# A Helix-Turn-Helix Protein and an Antibody Fv, One Replacement at a Time

The target is a helix-turn-helix domain-containing protein from Flavobacterium, possibly one domain of it.

Target sequence: MMESLTPLSNFFSAIEKDYRISITHIGIYAALLQFRMDKGLINPIQVFSFEIMYLAKISAPTTYLKCVKELSEYGYIKYEPSFKRNKGSKVYFIDPEN

Starting design, heavy-chain (HC) then light-chain (LC) variable domain, each numbered sequentially from its first residue: VH: EVQLVESGGGVVQPGRSLRLSCAASGFTFSSSAMHWVRQAPGKGPEWVAVIWHSGDDSHSADSVKGRFTISRDNSFNTLYLQMNSLGPEDTAVYYCARILDPFDLDPDSDVEYFWGQGTLVTVSS VL: QSVLTQPPSVSGAPGQRVTISCTGSSSNGELGDAVHWYQQLPGRAPKLLIFDDDERASGVPDRFSGSKSGTSASLAITGLQTEDEAYYYCQSNDLTLLEIVFGGGTKVTVL

Predicted complex (target, then binder):
């Protein structure tokens, strides 16, 4: 339980002055953490867009795809997309450095 | 049995408008993303647009953006394409389709991917 | 508009194997990670044959197979039959443009 909250605290600290990050990005990141917790805190997780969109309350797939790519481009996750019906995309959570 | 029936095609002069319709049956239309795909004579298919299940969101190919509008009426299981400012490059058979796309992947959904028989649009002076 | 590259035609005698290539011409020159294949019989709409590189759609005979390696995908037809004479199209995506892209098509002729 405590381990699931530390990544979120670290994320909020990291984005404090990053004005590129919107409420949509925050929602996606939180949904990814919830999904990871449900899968036993594995890294990476494998997800379909609809699974994260449901948790993050996102209705537009193009919005999701743009924002998840931006989270990766900005260095908050590593996103490896897959568009196969039976294979989810990989999302790697980035551990903070000591 | 899944059926997709397009209508509204015809011969029009350049600069004119047409509205295409697609009547859907045999599947849960309101739960599916729907697409328009066109095919010019002797060429491969060209994706035109997608509209997601609620009808609140859509996305179009750059080649038609600003001229074509995709819409749907889930009460009547009908998909539409409003085509404005038509030119000769828009001459094609227009298909209503349920296709595999990166925007609406659900491994638990029924995988019936269908194209209608198409409706011909000819833009000619 | 991006168009995936396919040979314009291939031919074979009944019983032979033919292959059709599909290579990327998306905005960054890449083929998307999932490739789908369609058969279009004369006067008919395209019908899905292969999805996700190598998965056969329901009712498709196992003499149709797909594969993908690097930037190229391939559809193979073994035991070629006269009813296989059709146009074949590949489909992938361009995530940069948020578009679905198709190949220009390959005519299969049975000799």
């Amino acid at each position: 339980m405590m381990e699931s909250l530390t990544p979120l605290s670290n994320f909020f600290s990291a984005i404090e002055k990053d004005y590129r990050i919107s409420i949509t990005h925050i929602g996606i990141y939180a949904a990814l953490l919830q999904f990871r917790m449900d899968k036993g805190l594995i890294n990476p997780i494998q997800v379909f867009s609809f699974e994260i969109m449901y948790l993050a309350k996102i209705s537009a797939p193009t919005t999701y795809l743009k924002c998840v790519k931006e989270l990766s481009e900005y260095g908050y996750i590593k996103y490896e997309p897959s568009f196969k019906r039976n294979k989810g995309s990989k999302v790697y959570f980035i551990d903070p450095e000591n | 049995e899944v059926q997709l029936v397009e209508s509204g095609g015809g011969v029009v002069q350049p600069g004119r408008s047409l509205r295409l319709s697609c009547a859907a049956s045999g599947f849960t239309f309101s739960s599916s993303a729907m697409h328009w795909v066109r095919q010019a004579p002797g060429k491969g298919p060209e994706w035109v647009a997608v509209i997601w299940h609620s009808g609140d969101d859509s996305h179009s190919a750059d080649s038609v953006k600003g001229r074509f509008t995709i819409s749907r009426d889930n009460s009547f299981n009908t998909l539409y394409l409003q085509m404005n400012s038509l030119g000769p490059e828009d001459t094609a058979v227009y298909y209503c389709a349920r296709i595999l796309d990166p925007f609406d992947l659900d491994p638990d959904s029924d995988v019936e991917y269908f194209w209608g028989q198409g409706t011909l649009v000819t833009v000619s002076s | 508009q991006s168009v995936l590259t396919q040979p314009p035609s291939v031919s074979g005698a009944p019983g032979q194997r033919v292959t059709i290539s599909c290579t990327g011409s998306s905005s960054n020159g890449e083929l998307g990670d999932a490739v789908h294949w369609y058969q279009q019989l004369p006067g008919r709409a395209p019908k899905l044959l292969i999805f996700d590189d190598d998965e056969r759609a329901s009712g498709v005979p196992d003499r149709f197979s797909g594969s993908k390696s690097g930037t190229s995908a391939s559809l193979a037809i073994t035991g070629l039959q006269t009813e296989d004479e059709a146009y074949y199209y590949c489909q992938s995506n361009d995530l940069t443009l948020l578009e679905i892209v198709f190949g220009g098509g390959t005519k299969v002729t049975v000799l």

The structures are computed models, and every verdict on binding here rests on a predicted interface score, not on a measurement.

## LC D52I

What happens when Asp52, in CDR-L2 of LC, becomes Ile? The variant ranks far worse than the starting design, which stays the current lead. In the lead, the Asp52 side chain hydrogen-bonds to the backbone of target Arg85 and lies against target Lys84 and Arg85. With Ile there, the model cannot settle on a trustworthy placement. A likely reason is that Ile is greasy and uncharged, so it can neither make that hydrogen bond nor attract two basic residues.

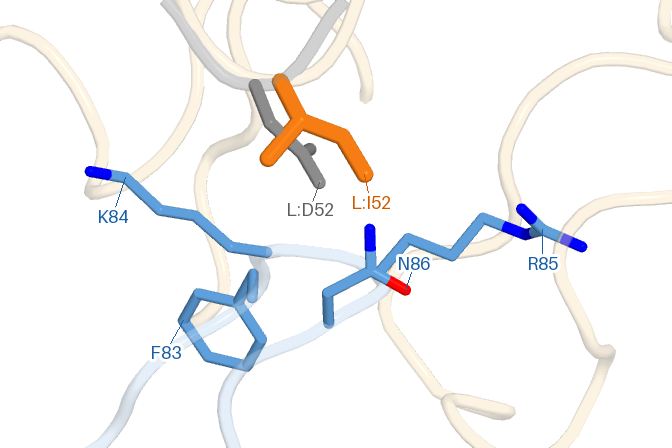
LC D52I laid onto the earlier design's pose, with the old side chain gray, the new one orange, and target Phe83, Lys84, Arg85 and Asn86 blue. Throughout, dashed lines are the polar contacts of just the one model drawn; the text goes by what most predictions agree on, which may be fewer bonds.

## LC L95V

How does the design respond when Leu95 in CDR-L3 of LC is trimmed to Val? It ranks about level with the current lead, so Leu95 stays. Leu95 touches target Lys69, Pro81 and Phe83. Val95 gives up Pro81 but keeps the other two, and its backbone hydrogen-bonds to Lys69. Elsewhere, HC Asp104 and Leu105 pick up contacts with target Phe48 and Ser49, while HC Pro102 loses Phe83. Val is slightly smaller but equally nonpolar, which probably explains why so little changes.

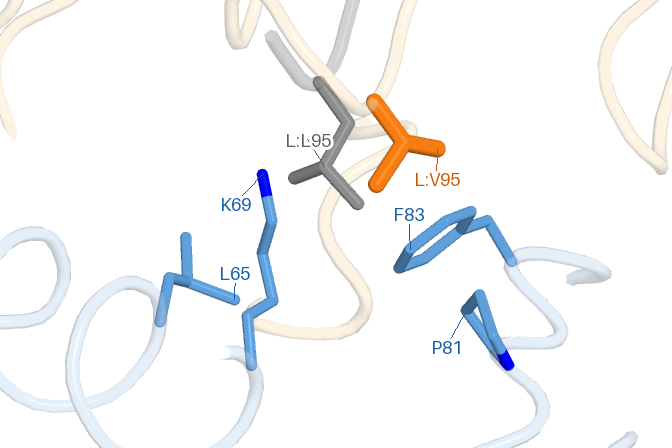
LC L95V beside target Leu65, Lys69, Pro81 and Phe83.

## HC D57N

What does exchanging Asp57 for Asn, in CDR-H2 of HC, do to the ranking? The variant ranks better, and D57N is carried forward in the new current lead. Asp57 only rests on target Ala60. Asn57 keeps that contact, reaches target Pro61, and its side chain hydrogen-bonds to the backbone of target Ser59. The two side chains are nearly the same size, so the gain plausibly comes from swapping a charge for a neutral polar amide. One hydrogen bond from LC Asp33 to target Ser82 disappears in this model.

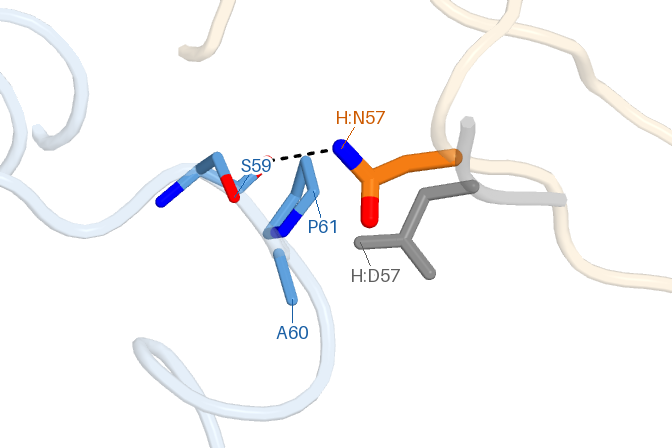
HC D57N beside target Ser59, Ala60 and Pro61.

## LC T96D

Thr96 sits in CDR-L3 of LC; what if it becomes Asp? This replacement is predicted to be harmless but no improvement, and the lead keeps Thr96. Thr96 makes only slight contact with target Lys69, whereas Asp96 forms a salt bridge with it. Opposite charges do meet, yet the prediction hardly moves. Perhaps the attraction is offset by the cost of stripping water from both charges.

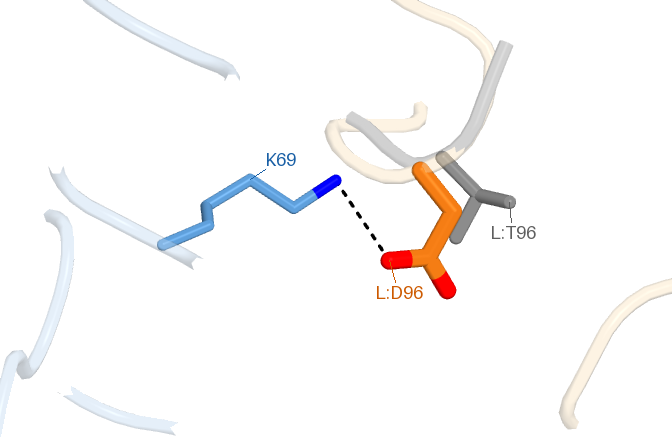
LC T96D beside target Lys69.

## HC S109T

Does one extra methyl group matter at position 109, in CDR-H3 of HC, where Ser becomes Thr? Predicted affinity is essentially unchanged, and Ser109 remains in the current lead. Neither side chain holds a lasting contact with the target in these models. Thr is only a little larger and just as polar, so a flat result is unsurprising.

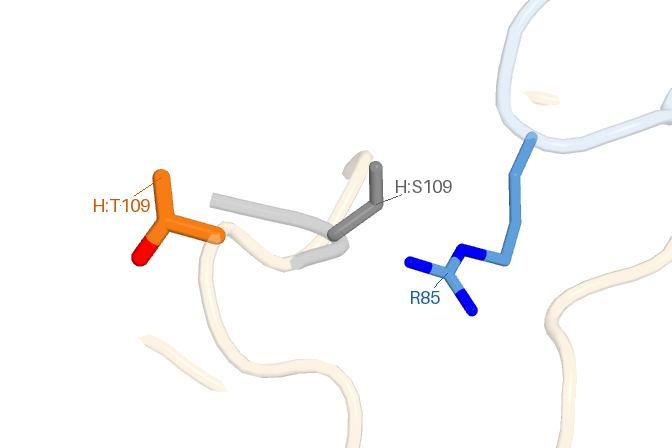
HC S109T with target Arg85.

## HC H59N and HC L105P

What is the effect of two HC replacements made together, His59 to Asn in CDR-H2 and Leu105 to Pro in CDR-H3? The pair scores below the current lead and is set aside. His59 lies on target Thr62, a contact Asn59 does not keep. Leu105 lies on target Pro61, while Pro105 does little more than graze target Phe50. HC Phe103 gains Ser49 and Pro61 on the target, which evidently does not make up the difference. Both replacements lose contact, perhaps because each new side chain is smaller, but this step cannot say which one costs more.

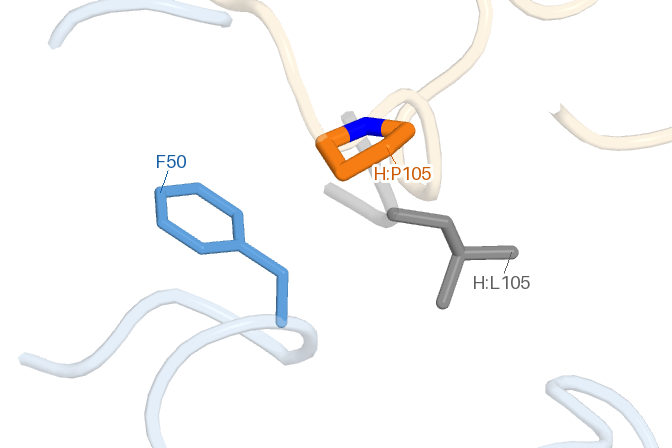
HC L105P, with the old binder laid onto the new pose, beside target Phe50.

## HC D104V

How does CDR-H3 of HC take the change of Asp104 to a nonpolar Val? It scores about the same as the current lead, which keeps Asp104. Asp104 touches target Phe48, Ser49 and Phe83, and its backbone pairs with that of target Phe50. Val104 drops all of this and rests on target Pro61 instead. Around it, HC Leu105 moves from Pro61 to Phe83, and LC Asp33 and Asn93 gain contacts with target Ser82 and Phe83. Losses and gains seem roughly to cancel.

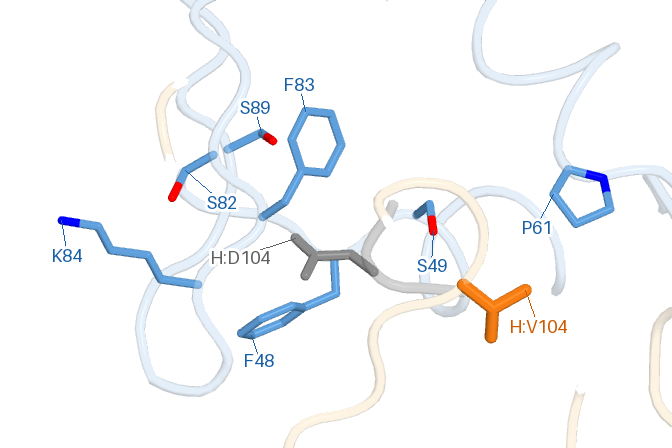
HC D104V beside target Phe48, Ser49, Pro61, Ser82, Phe83, Lys84 and Ser89.

## LC D53Y

What if Asp53, in CDR-L2 of LC, becomes the large aromatic Tyr? Predicted affinity is far lower, and the lead retains Asp53. That Asp forms a salt bridge with target Lys84. For the Tyr53 variant, no reliable arrangement emerges from the model. Tyr carries no negative charge to pair with Lys84 and is much bulkier; either could be responsible.

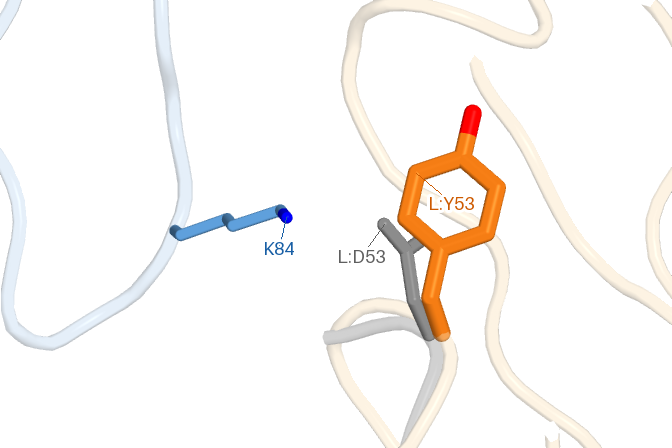
LC D53Y laid onto the earlier design's pose, beside target Lys84.

## LC D52F

Position 52 in CDR-L2 of LC comes up again: what does Phe do in place of Asp? The replacement is predicted to be strongly harmful, and Asp52 stays. As with Ile, the model finds no dependable pose, and the side-chain hydrogen bond to the backbone of target Arg85 is gone. Ile and Phe differ in shape but are both nonpolar, so the shared problem is probably the lost polarity and charge.

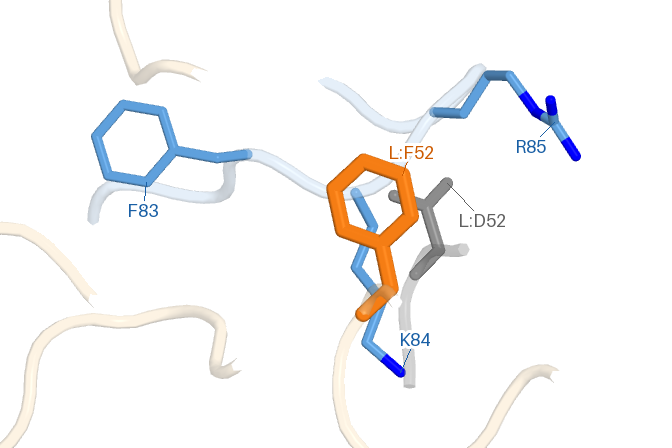
LC D52F beside target Phe83, Lys84 and Arg85.

## HC P102L

How does the design fare when Pro102, in CDR-H3 of HC, becomes Leu? It ranks better, and P102L joins D57N in the new current lead. Pro102 only brushes target Phe83, while Leu102 settles firmly against it. Nearby, HC Phe103 adds contacts with target Pro61 and Thr62. Leu's longer nonpolar side chain plausibly offers the aromatic ring more to rest on.

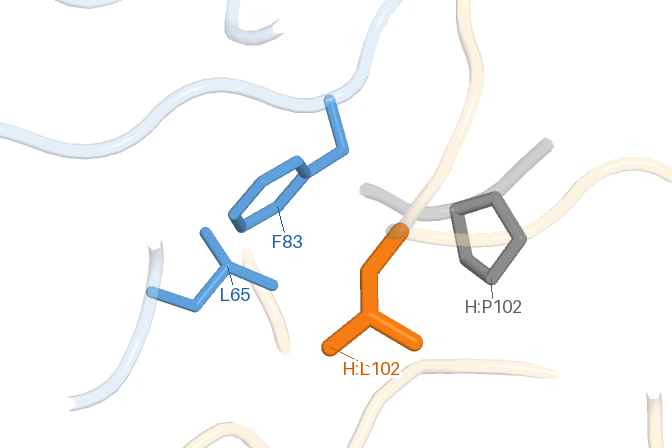
HC P102L beside target Leu65 and Phe83.

## LC L95F

What does a bigger, aromatic side chain do at position 95 in CDR-L3 of LC, with Phe replacing Leu? The outcome is level with the current lead, so Leu95 stays for now. Phe95 keeps target Lys69, Pro81 and Phe83, along with the backbone hydrogen bond to Lys69, and adds target Leu65 and Tyr79. Phe's greater size accounts for the wider reach, but these extra contacts bring no predicted gain by themselves.

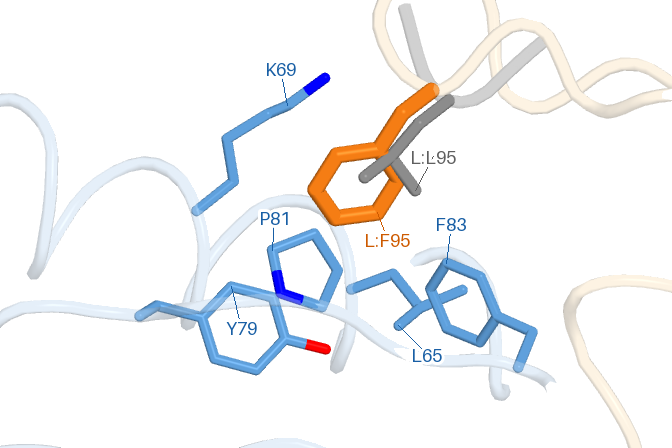
LC L95F beside target Leu65, Lys69, Tyr79, Pro81 and Phe83.

## HC Y113L and LC A34T

What follows from pairing Tyr113 to Leu, in CDR-H3 of HC, with Ala34 to Thr, in CDR-L1 of LC? Together they are predicted to be harmless, with no gain to carry forward. Tyr113 lies on target Arg85, and Leu113 has no lasting contact. Ala34 rests on target Lys84, while Thr34 touches Lys84 and Phe83 only lightly. Contacts thin out without a matching drop in rank, which suggests that these two spots contribute little, though the pair was not separated.

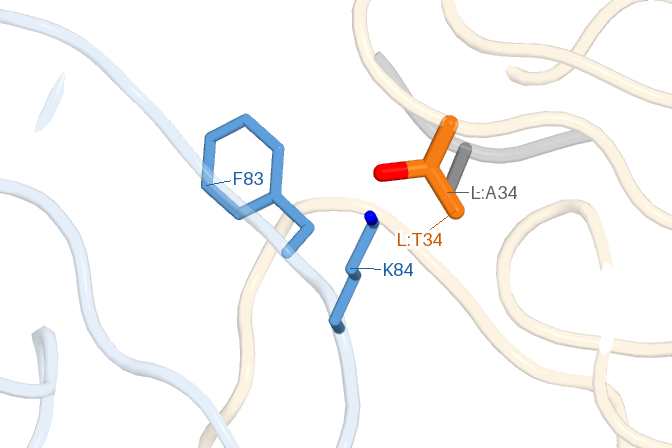
LC A34T beside target Phe83 and Lys84.

## HC L102A

With Leu102 now in CDR-H3 of HC, what happens if it is cut back to Ala? The variant ranks worse, and Leu102 stays. Ala102 still touches target Phe83, but HC Phe103 loses target Pro61. Ala is a much smaller nonpolar residue, so it probably covers less of the Phe83 ring. This agrees with the earlier exchange of Pro for Leu.

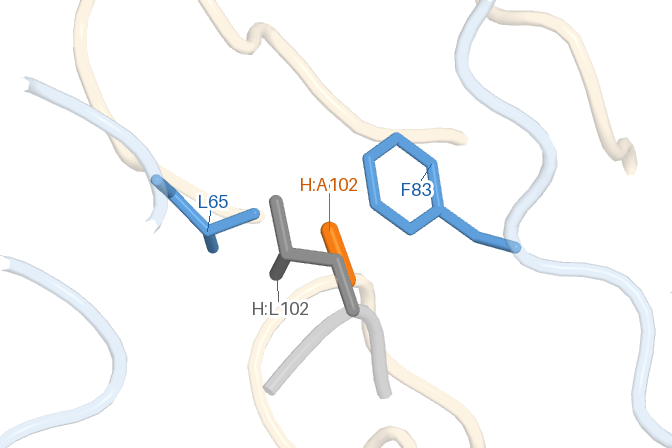
HC L102A beside target Leu65 and Phe83.

## HC W52L

Can Leu stand in for Trp52, in CDR-H2 of HC? The answer is a far lower rank, and the current lead keeps Trp52. Both side chains rest on target Pro61, so the list of contacts does not account for the size of the drop. Leu is smaller and has no aromatic ring, and a thinner cover over Pro61 is one possible reason.

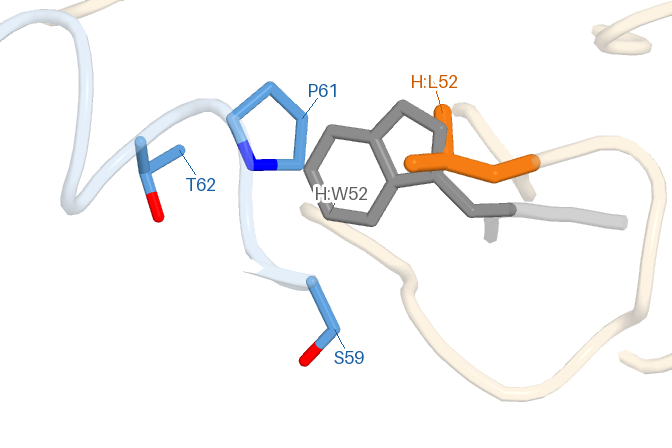
HC W52L beside target Ser59, Pro61 and Thr62.

## HC N57Y

At position 57 in CDR-H2 of HC, what does Tyr do in place of the current Asn? It scores far below the lead, which keeps Asn57. Tyr57 still touches target Ala60, adds Pro61 and hydrogen-bonds to target Thr62, but the bond to the backbone of target Ser59 is lost. HC Phe103 also comes away from target Leu65. Tyr is far larger than Asn, and its bulk may disturb the neighboring fit.

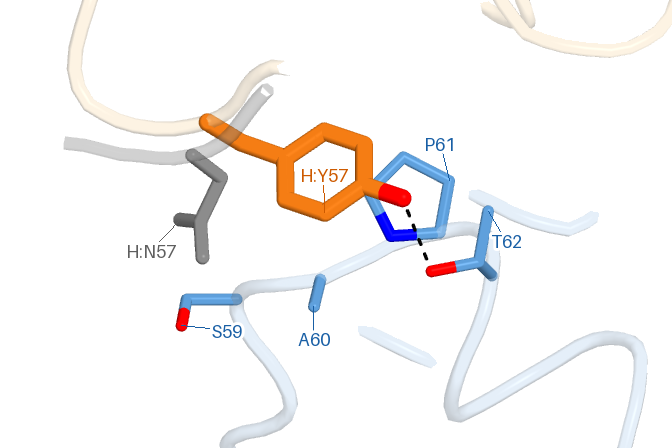
HC N57Y beside target Ser59, Ala60, Pro61 and Thr62.

## HC D106R and LC L95F

What if Asp106, in CDR-H3 of HC, becomes Arg while LC Leu95 becomes Phe? The pair ranks better, and both replacements enter the new current lead. Asp106 barely meets target Phe50, whereas Arg106 lies against it, perhaps thanks to its longer side chain. Phe95 again spreads over target Leu65, Lys69, Tyr79, Pro81 and Phe83. Since L95F alone changes nothing in an earlier step, D106R or the combination is the likelier source of the gain, but D106R is never tried alone.

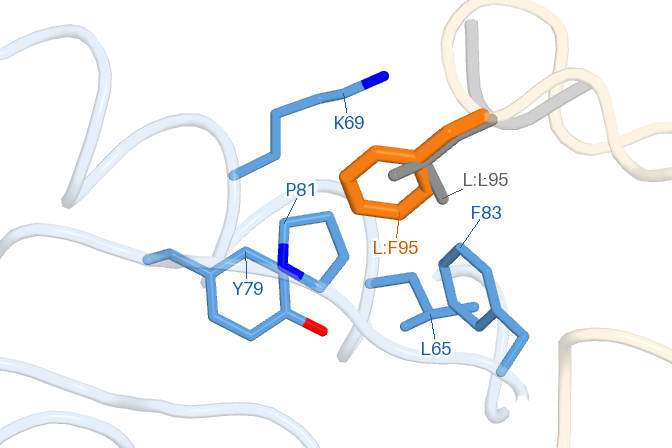
LC L95F beside target Leu65, Lys69, Tyr79, Pro81 and Phe83.

## HC L100G

How much does Leu100, in CDR-H3 of HC, matter if Gly takes its place? Predicted affinity is lower, and Leu100 stays. Its own contact, a light touch on target Arg85, is too small to explain this clearly. Around Gly100 the loop's contacts reshuffle: HC Leu102 and Leu105 both lose target Phe83, while HC Phe103 gains it. Gly has no side chain, so the missing bulk may let the loop shift.

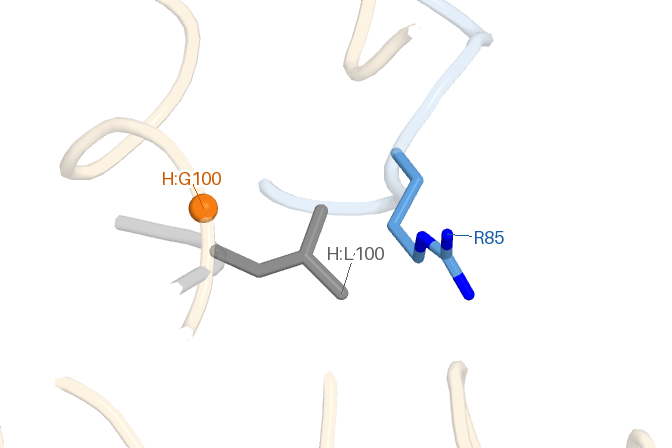
HC L100G beside target Arg85.

## HC N57V and LC F95D

What comes of replacing HC Asn57, in CDR-H2, with Val and LC Phe95, in CDR-L3, with Asp at the same time? The double variant ranks worse and is not adopted. Val57 still touches target Ser59 and Ala60 but cannot make the side-chain hydrogen bond. Asp95 keeps its backbone bond to target Lys69 and its contact with Phe83, yet no longer covers Leu65, Tyr79 or Pro81. Lost polarity at one site and lost nonpolar surface at the other could each contribute; the step does not separate them.

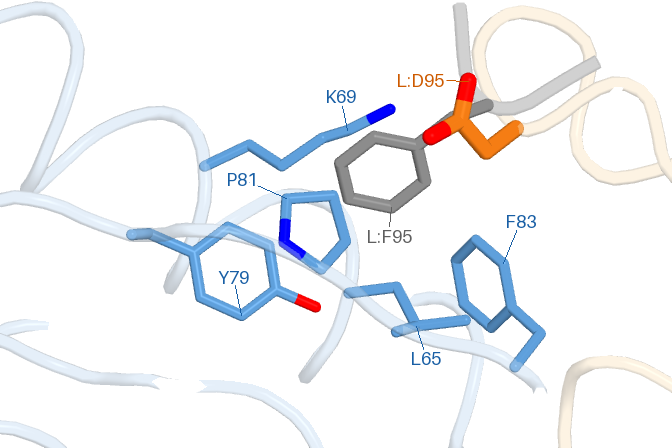
LC F95D beside target Leu65, Lys69, Tyr79, Pro81 and Phe83.

## The final design

The overall best carries HC D57N, HC P102L, HC D106R and LC L95F, and it ranks far better than the starting design.

Final design, HC then LC: VH: EVQLVESGGGVVQPGRSLRLSCAASGFTFSSSAMHWVRQAPGKGPEWVAVIWHSGDNSHSADSVKGRFTISRDNSFNTLYLQMNSLGPEDTAVYYCARILDLFDLRPDSDVEYFWGQGTLVTVSS VL: QSVLTQPPSVSGAPGQRVTISCTGSSSNGELGDAVHWYQQLPGRAPKLLIFDDDERASGVPDRFSGSKSGTSASLAITGLQTEDEAYYYCQSNDFTLLEIVFGGGTKVTVL

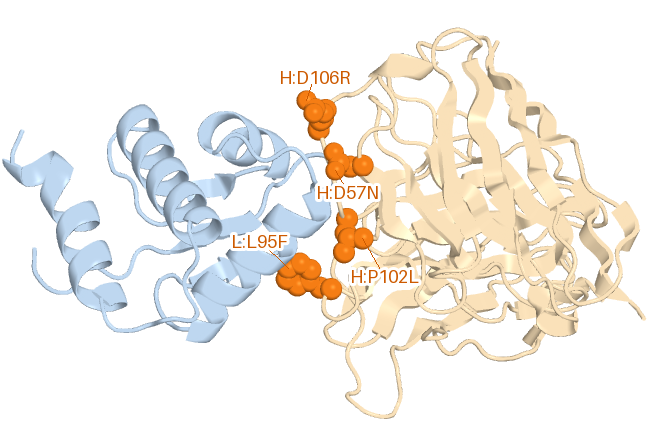
The whole final complex, with the target pale blue, the binder pale orange, and the side chains that differ from the start shown as orange spheres.

## What this target wants from a binder

The predictions favor an acidic patch on LC facing the target's basic loop. Asp52 and Asp53 meet target Lys84 and Arg85, and the nonpolar or aromatic replacements tried there are all strongly harmful in the models. More negative charge is not automatically useful, though: a new salt bridge from LC position 96 to target Lys69 changes nothing.

On HC, the predictions favor a large aromatic at 52, over target Pro61, and a compact, neutral, polar side chain at 57, within reach of the target Ser59 backbone. Asn outranks Asp there, and Tyr is far worse; Val also fares poorly, but only alongside another replacement. At 102, Leu outranks both Pro and Ala against target Phe83, so a mid-sized nonpolar side chain looks best.

LC position 95 accepts Val, Leu or Phe about equally when changed alone. Asp there looks unwise, though it was tried only in a pair. Arg at HC 106 is promising against target Phe50, with the same caution. Leu100 on HC is worth keeping despite its faint contact, while HC 104 and 109 tolerate the single replacements tried. Above all, counting contacts is a poor guide: several variants gain them without ranking any better.